# Design review: a helical minibinder for human C11orf68

The binder covered a largely helical surface of human UPF0696 protein C11orf68. An N-terminal helix there presented alanines and methionines among acidic side chains, beside a second, more polar helix and a stretch from nearer the C-terminus. All structures and binding outcomes described here were computed from models of the complex, not measured.

Target sequence: EDGFTAEHLAAEAMAADMDPWLVFDARTTPATELDAWLAKYPPSQVTRYGDPGSPNSEPVGWIAVYGQGYSPNSGDVQGLQAAWEALQTSGRPITPGTLRQLAITHHVLSGKWLMHLAPGFKLDHAWAGIARAVVEGQLQVAKVSPRAKEGGRQVICVYTDDFTDRLGVLEADSAIRAAGIKCLLTYKPDVYTYLGIYRANRWHLCPTLYESRFQLGGSARGSRVLDRANNVELT

Starting binder, 80 residues: SKELIEKIEELLWKAYRLLWKAFYLGDPEAFWEVLRLIREAWELLREAEEKGDEELIKEAEELLKEAEKLLEEIEKKLKE

Predicted complex (target, then binder):
């Protein structure tokens, strides 16, 4: 897959970010209101552009839930992008360590666990479990894409503060599994998104840092997590 | 050629930076206009890569300059 397709997909994601979001914010909204909000806005029925018969009449880019501890901080993204540009013209090698150091230097440390599910009960149930985990404090922030006109799979993103904090990333995986999620999870640091680095990229970098697979009868975590960057099983 | 590929990669990054700049302005009309220009530039760069056509690269570069000028005008307007 060439890089032009990746840029197009990134642009569509930015367009969604620009449109209004439907947000349940636990910092300002009592937890007792969550179930009613989830029933009003199931992600399988909230449409990207406000289709007739959907609960929303306006475009919705994302459906999100913010936990009590949510404090937005994307870091020095503009500085990161400038440093990346300078690095590309320097002739120095570009490696996963390069990306990690740029992220640390510019404090662009957030990342996310991703899951892809078809519209319907399974998606809405998974989202409800994640949303409850966020409001209860086991997770900090999550979002889910609305239903696209053509249908197709939707994505739930569960954020963590610091992709270099392996324990914190694994704790988020455990909280996701405790919510009953059994599908494949992949973890992508936000630094890759801000630099336009997707799976098909010119540097052959792998933006997926971790994979998590559910294990029936497995460890206390309920999943098997593989570190893709170092090719090491963590659990 | 090597020079052609390097120029294309330079312009792809410039396009991506412009798109992020438009995003941070927070003006939806500006974002959509910049996105239109950048998509056209991307198509020209894809064709230039396939055909080895330097004229298409120059056309794409002109579209990116247009997007940059639009953003500068909008930034000034927002500061007023």
């Amino acid at each position: 897959e060439d890089g032009f397709t990746a840029e197009h997909l990134a642009a569509e994601a930015m367009a969604a970010d620009m449109d209004p979001w439907l947000v349940f914010d636990a910092r300002t909204t009592p937890a007792t209101e969550l179930d009613a909000w989830l029933a009003k806005y199931p992600p399988s029925q909230v449409t990207r552009y406000g289709d007739p018969g959907s609960p929303n009449s306006e475009p919705v880019g994302w459906i999100a839930v913010y936990g009590q501890g949510y404090s937005p901080n994307s870091g020095d993204v503009q500085g990161l992008q400038a440093a990346w540009e300078a690095l590309q013209t320097s002739g120095r090698p570009i490696t996963p360590g390069t990306l990690r150091q740029l992220a640390i230097t510019h404090h662009v440390l957030s990342g996310k666990w991703l899951m892809h599910l078809a519209p319907g009960f399974k998606l809405d149930h998974a989202w409800a479990g994640i949303a409850r985990a966020v409001v209860e404090g086991q997770l900090q922030v999550a979002k889910v894409s609305p239903r696209a006109k053509e249908g197709g799979r939707q994505v739930i993103c569960v954020y963590t503060d610091d992709f270099t904090d392996r324990l914190g990333v694994l704790e988020a995986d455990s909280a996701i599994r405790a919510a009953g999620i059994k599908c494949l999870l992949t973890y992508k640091p936000d630094v890759y998104t801000y630099l336009g680095i997707y799976r098909a990229n010119r540097w052959h970098l792998c933006p997926t840092l971790y994979e998590s697979r559910f294990q029936l009868g497995g460890s206390a975590r309920g999943s098997r997590v593989l570190d893709r960057a170092n090719n090491v099983e963590l659990t | 050629s090597k020079e052609l590929i390097e120029k294309i990669e330079e312009l792809l990054w410039k396009a991506y930076r412009l798109l992020w700049k438009a995003f941070y302005l927070g003006d939806p009309e500006a974002f959509w206009e910049v996105l239109r220009l950048i998509r056209e530039a991307w198509e020209l760069l894809r064709e230039a890569e396939e055909k080895g056509d330097e004229e298409l690269i120059k056309e794409a570069e002109e579209l990116l300059k247009e997007a940059e000028k639009l953003l500068e005008e909008i930034e000034k307007k927002l500061k007023e």

At the start, binder helix 1 laid Trp13, Tyr16, Trp20 and Phe23 across this surface, while helix 2 placed Phe31, Trp32 and Trp42 along the target's N-terminal helix. Each variant was made from, and compared with, the best binder so far, called the template.

## 1. W13N + L19I + W32D

W13N + L19I + W32D was a far poorer predicted binder than the starting design. Binder Trp13 had rested against target Gln81, Trp84, Glu85 and Leu195, while binder Leu19 and Trp32 had together covered target Ala11, Met14 and Ala15. The variant could not be placed reliably. Lost hydrophobic surface was a plausible cause, although no single mutation could be blamed.

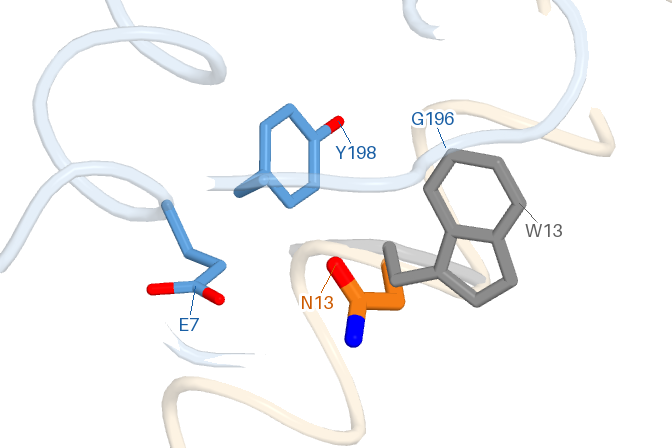
W13N near target Glu7, Gly196 and Tyr198, with the old binder overlaid on the new pose (old side chain gray, new orange, target residues blue). In every panel, a dashed line is a polar contact in that particular model; only those that persist from model to model count as bonds in the text.

## 2. D27V + P28M

D27V + P28M scored far below the template. Binder Asp27, in a loop, had made no lasting contact, whereas its neighbour Pro28 had touched target Met18. No convincing binding mode remained. Aspartate followed by proline often starts a helix, so the mutations may have disturbed the turn into helix 2.

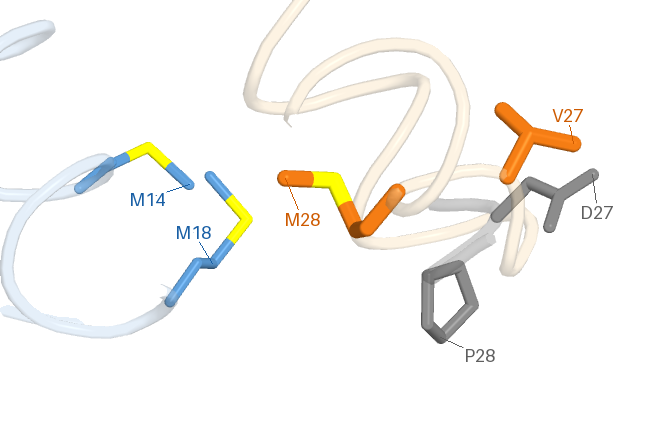
D27V + P28M with target Met14 and Met18.

## 3. Y16W + W32R + R36E

The modelled interface improved with Y16W + W32R + R36E, which became the template. Binder Tyr16 had hydrogen-bonded to the backbone of target Thr193. In a shifted pose, the larger tryptophan lay against target Phe4, Glu7, Ala10, Ala11, Met14 and Tyr198, and binder Trp13 moved onto target Phe4 and Glu7.

On binder helix 2, position 32 lost its contact with target Ala15, and position 36 stayed clear of the target. The three contributions could not be separated.

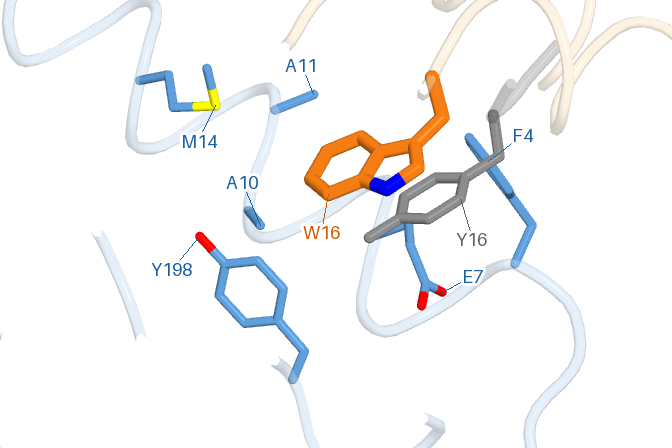
Y16W with target Phe4, Glu7, Ala10, Ala11, Met14 and Tyr198.

## 4. W13V + L35F + E43R

With W13V + L35F + E43R, the modelled interface deteriorated sharply, and no dependable pose emerged. Binder Trp13 had covered target Phe4 and Glu7, binder Leu35 had met target Ala11 and Ala15, and binder Glu43 had lacked a steady partner. Valine may have removed useful packing, or phenylalanine may have crowded the close approach to the alanines.

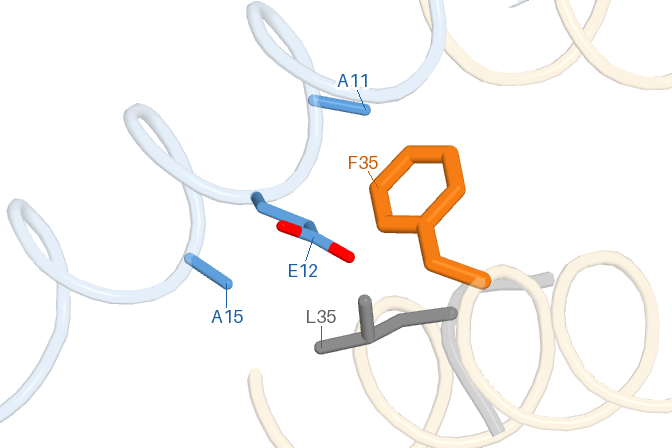
L35F with target Ala11, Glu12 and Ala15.

## 5. W16Y + E33L + E40L

W16Y + E33L + E40L scored below the template. The restored binder Tyr16 sat against target Phe4, Glu7, His8 and Ala11, without its original hydrogen bond or tryptophan's reach to target Met14 and Tyr198. Binder positions 33 and 40 made no steady contact before or after, although trading their charges for leucines could also have mattered.

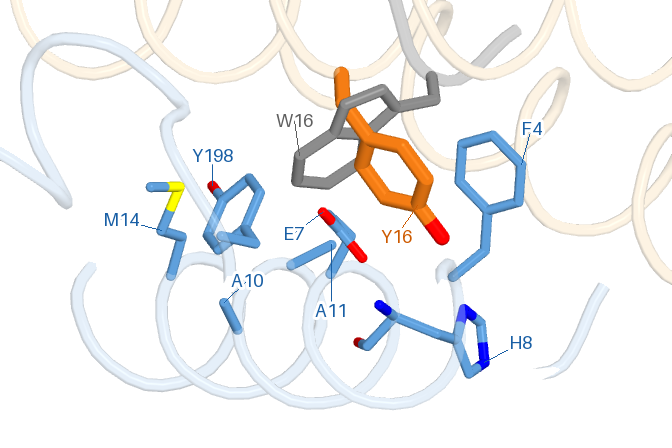
W16Y with target Phe4, Glu7, His8, Ala10, Ala11, Met14 and Tyr198.

## 6. W16Y + E59K + E66K + E73K

W16Y + E59K + E66K + E73K was a better predicted binder and was carried forward. The pose shifted, and binder Tyr16 regained its hydrogen bond to the target Thr193 backbone, lying against target Leu195 and Gly196. Binder Arg17 formed a salt bridge with target Glu85.

Variant 5 had carried the same reversion, so tyrosine's value apparently depended on context. The new helix 3 lysines stayed off the target, but might have favored its acidic surface at long range.

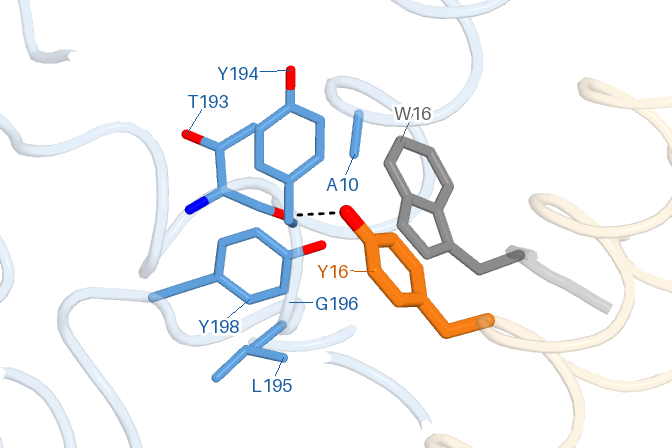
W16Y with target Ala10, Thr193, Tyr194, Leu195, Gly196 and Tyr198.

## 7. K2E + K73E

K2E + K73E scored about level with the template and was not kept. Neither position, on binder helices 1 and 3, engaged the target with either charge. Added positive charge therefore did not look like a general route to improvement.

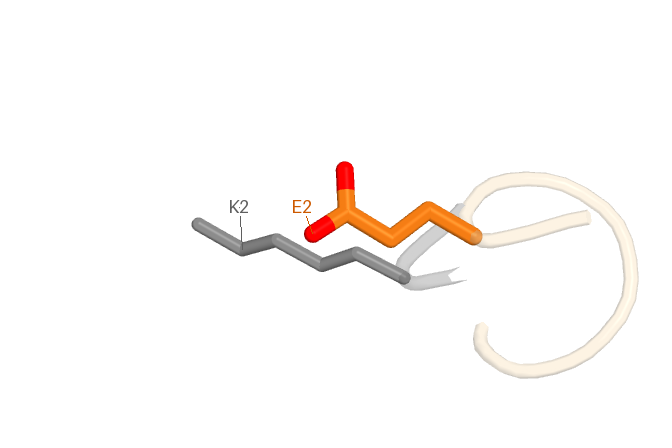
K2E, with no target residue close enough to draw.

## 8. E10M + F31Y

Predicted binding was essentially unchanged by E10M + F31Y, so the template stood. Binder Met10 reached target Gln88 and Thr89, which the glutamate had not. Binder Tyr31 kept phenylalanine's contacts with target Met14, Ala15 and Met18 and added a hydrogen bond to the target Ala11 backbone. Meanwhile, the template's salt bridge between binder Arg32 and target Asp19 disappeared.

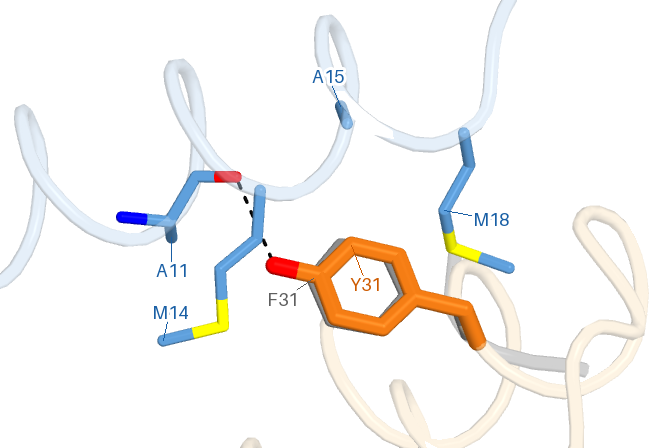
F31Y with target Ala11, Met14, Ala15 and Met18.

## 9. E10M + F31Y + K69E

E10M + F31Y + K69E roughly matched the template's score and was set aside. Binder Tyr31 repeated its hydrogen bond, but Met10 found no stable partner, suggesting that its earlier contacts were marginal. Position 69, on helix 3, remained outside the interface.

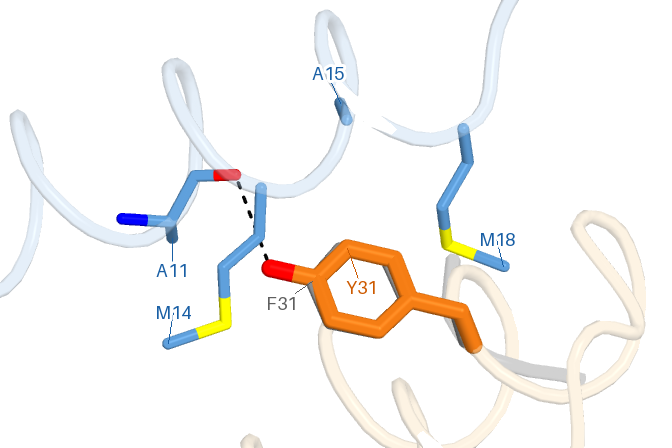
F31Y in this variant, beside target Ala11, Met14, Ala15 and Met18.

## 10. R32H

R32H alone gave a poorer predicted binder. Binder Arg32 had paired with target Asp19, whereas the shorter, mostly neutral histidine only grazed target Ala15 and Asp19. Binder Leu12 and Arg46 also lost contact with target Phe4. Variants 8 and 9 had lost the salt bridge without a net penalty, so it was probably not the whole explanation.

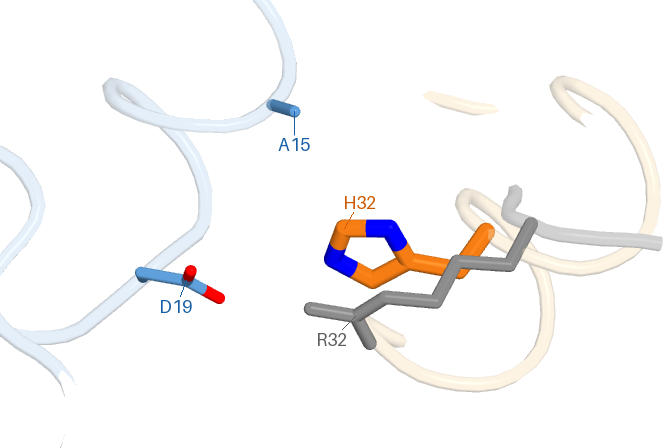
R32H with target Ala15 and Asp19.

## 11. K2E + F31W

K2E + F31W left the modelled interface neither better nor worse, and the template was retained. Binder Trp31 covered target Met14, Ala15 and Met18, as phenylalanine had, and extended to target Ala11. Binder Arg32 again lost its salt bridge, and position 2 stayed uninvolved. The methionine patch seemed to accept a larger ring without rewarding it.

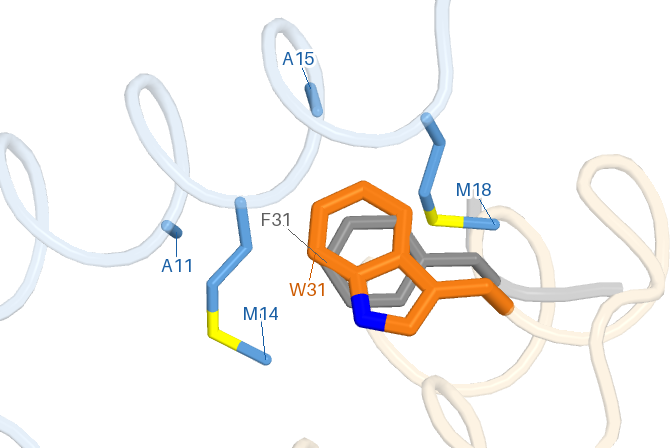
F31W with target Ala11, Met14, Ala15 and Met18.

## 12. K14L + K59E + K66E

K14L + K59E + K66E scored slightly above the template and replaced it. Neither position 14 on helix 1 nor the two reverted helix 3 positions held a target contact before or after. Elsewhere, binder Tyr16 gained a hydrogen bond to the target Tyr194 backbone, and binder Leu19 regained target Ala11. Any effect of the mutations was presumably indirect.

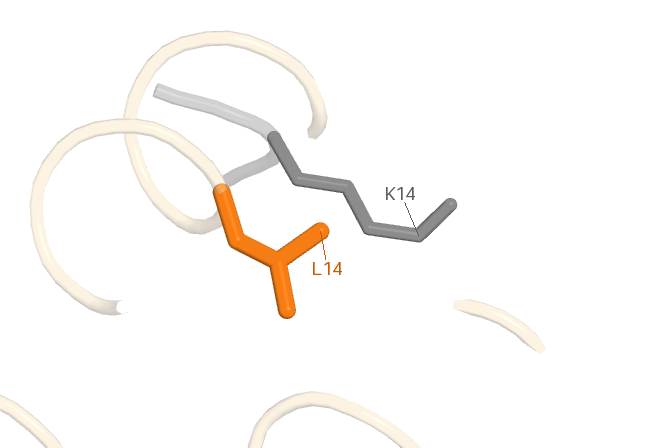
K14L, with no target residue near enough to show.

## 13. R32W

The modelled interface deteriorated with R32W. In this template, binder Arg32 had hydrogen-bonded to target Tyr49, despite the nearby positive charge of target Arg48. Tryptophan settled on target Ala15 instead, and binder Tyr16 and Tyr24 lost their hydrogen bonds to target Tyr194 and Gln81. Together with R32H, this suggested that a long, flexible, polar side chain suited this position better than a ring.

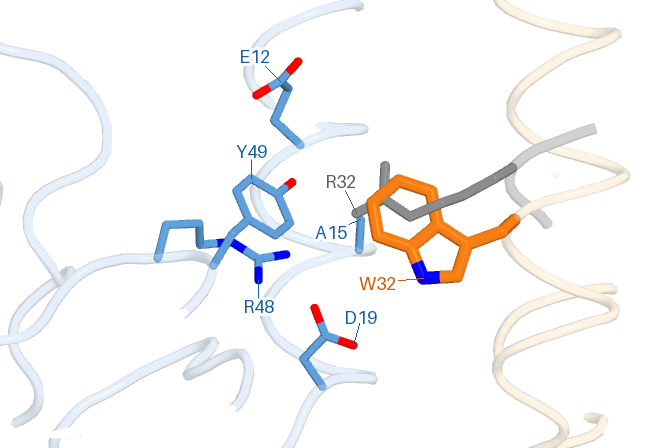
R32W with target Glu12, Ala15, Asp19, Arg48 and Tyr49.

## 14. I8W + R17Y + F23W

I8W + R17Y + F23W, all on helix 1, was a poorer predicted binder. Binder Trp8 leaned on target Phe4, which isoleucine had only brushed. Binder Trp23 kept target Met14 and Met18, reached target Tyr194 and hydrogen-bonded to target Asp17.

However, binder Tyr17 could not replace arginine's salt bridge to target Glu85. Binder Tyr16 also lost its hydrogen bond to target Tyr194, and binder Trp20 left target Met14. These losses may have outweighed the added packing.

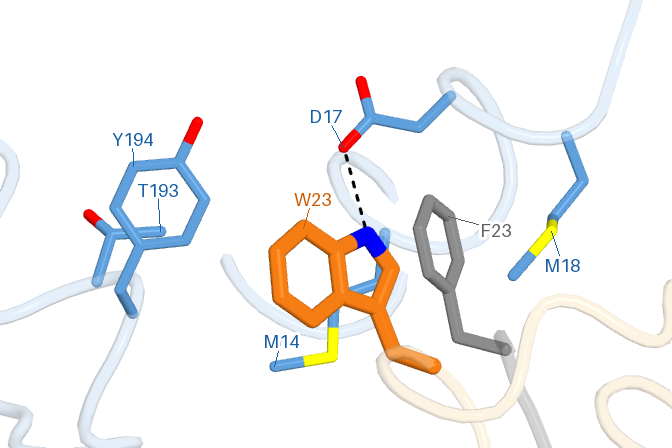
F23W with target Met14, Asp17, Met18, Thr193 and Tyr194.

## The resulting design

Variant 12 was the best overall, differing from the start by K14L + W32R + R36E + E73K. It scored far above the starting design, although confidence in its predicted interface was only moderate.

Final sequence: SKELIEKIEELLWLAYRLLWKAFYLGDPEAFREVLELIREAWELLREAEEKGDEELIKEAEELLKEAEKLLEKIEKKLKE

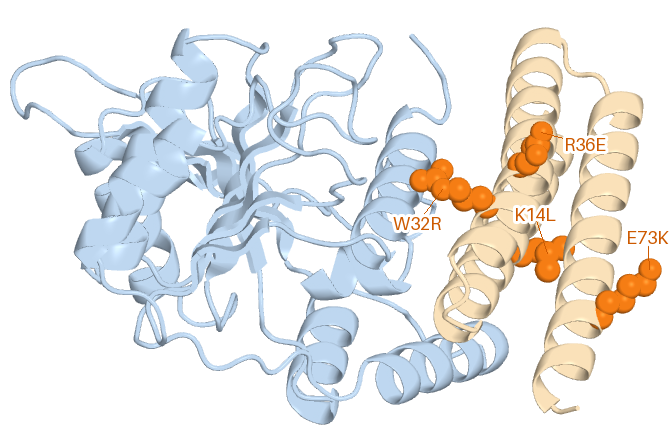
The final complex, with the target pale blue, the binder pale orange and side chains that differ from the start as orange spheres.

## What the predictions favored

The predictions favored hydrophobic cover over target Ala11, Met14, Ala15 and Met18, supplied by binder Leu19, Trp20, Phe23, Pro28, Phe31, Leu35 and Trp42. Binder Leu12, Leu45 and Arg46 covered target Phe4. Position 31 tolerated phenylalanine, tyrosine or tryptophan, while several of the others were never varied.

Polar contacts bordered this core: binder Tyr16 with the target Tyr194 backbone, binder Tyr24 with target Gln81, and binder Arg17 and Arg39 with target Glu85 and Glu12, respectively. The only preference isolated by single mutations was for arginine over histidine or tryptophan at binder position 32.

The models disfavored variants that replaced binder Trp13, Arg17 or the Asp27–Pro28 turn, or that enlarged Leu35. Those warnings came from combined mutations, and Trp13 had no steady contact in the final model. Distant charge changes gave no consistent predicted benefit, and extra contacts alone did not ensure a better predicted binder.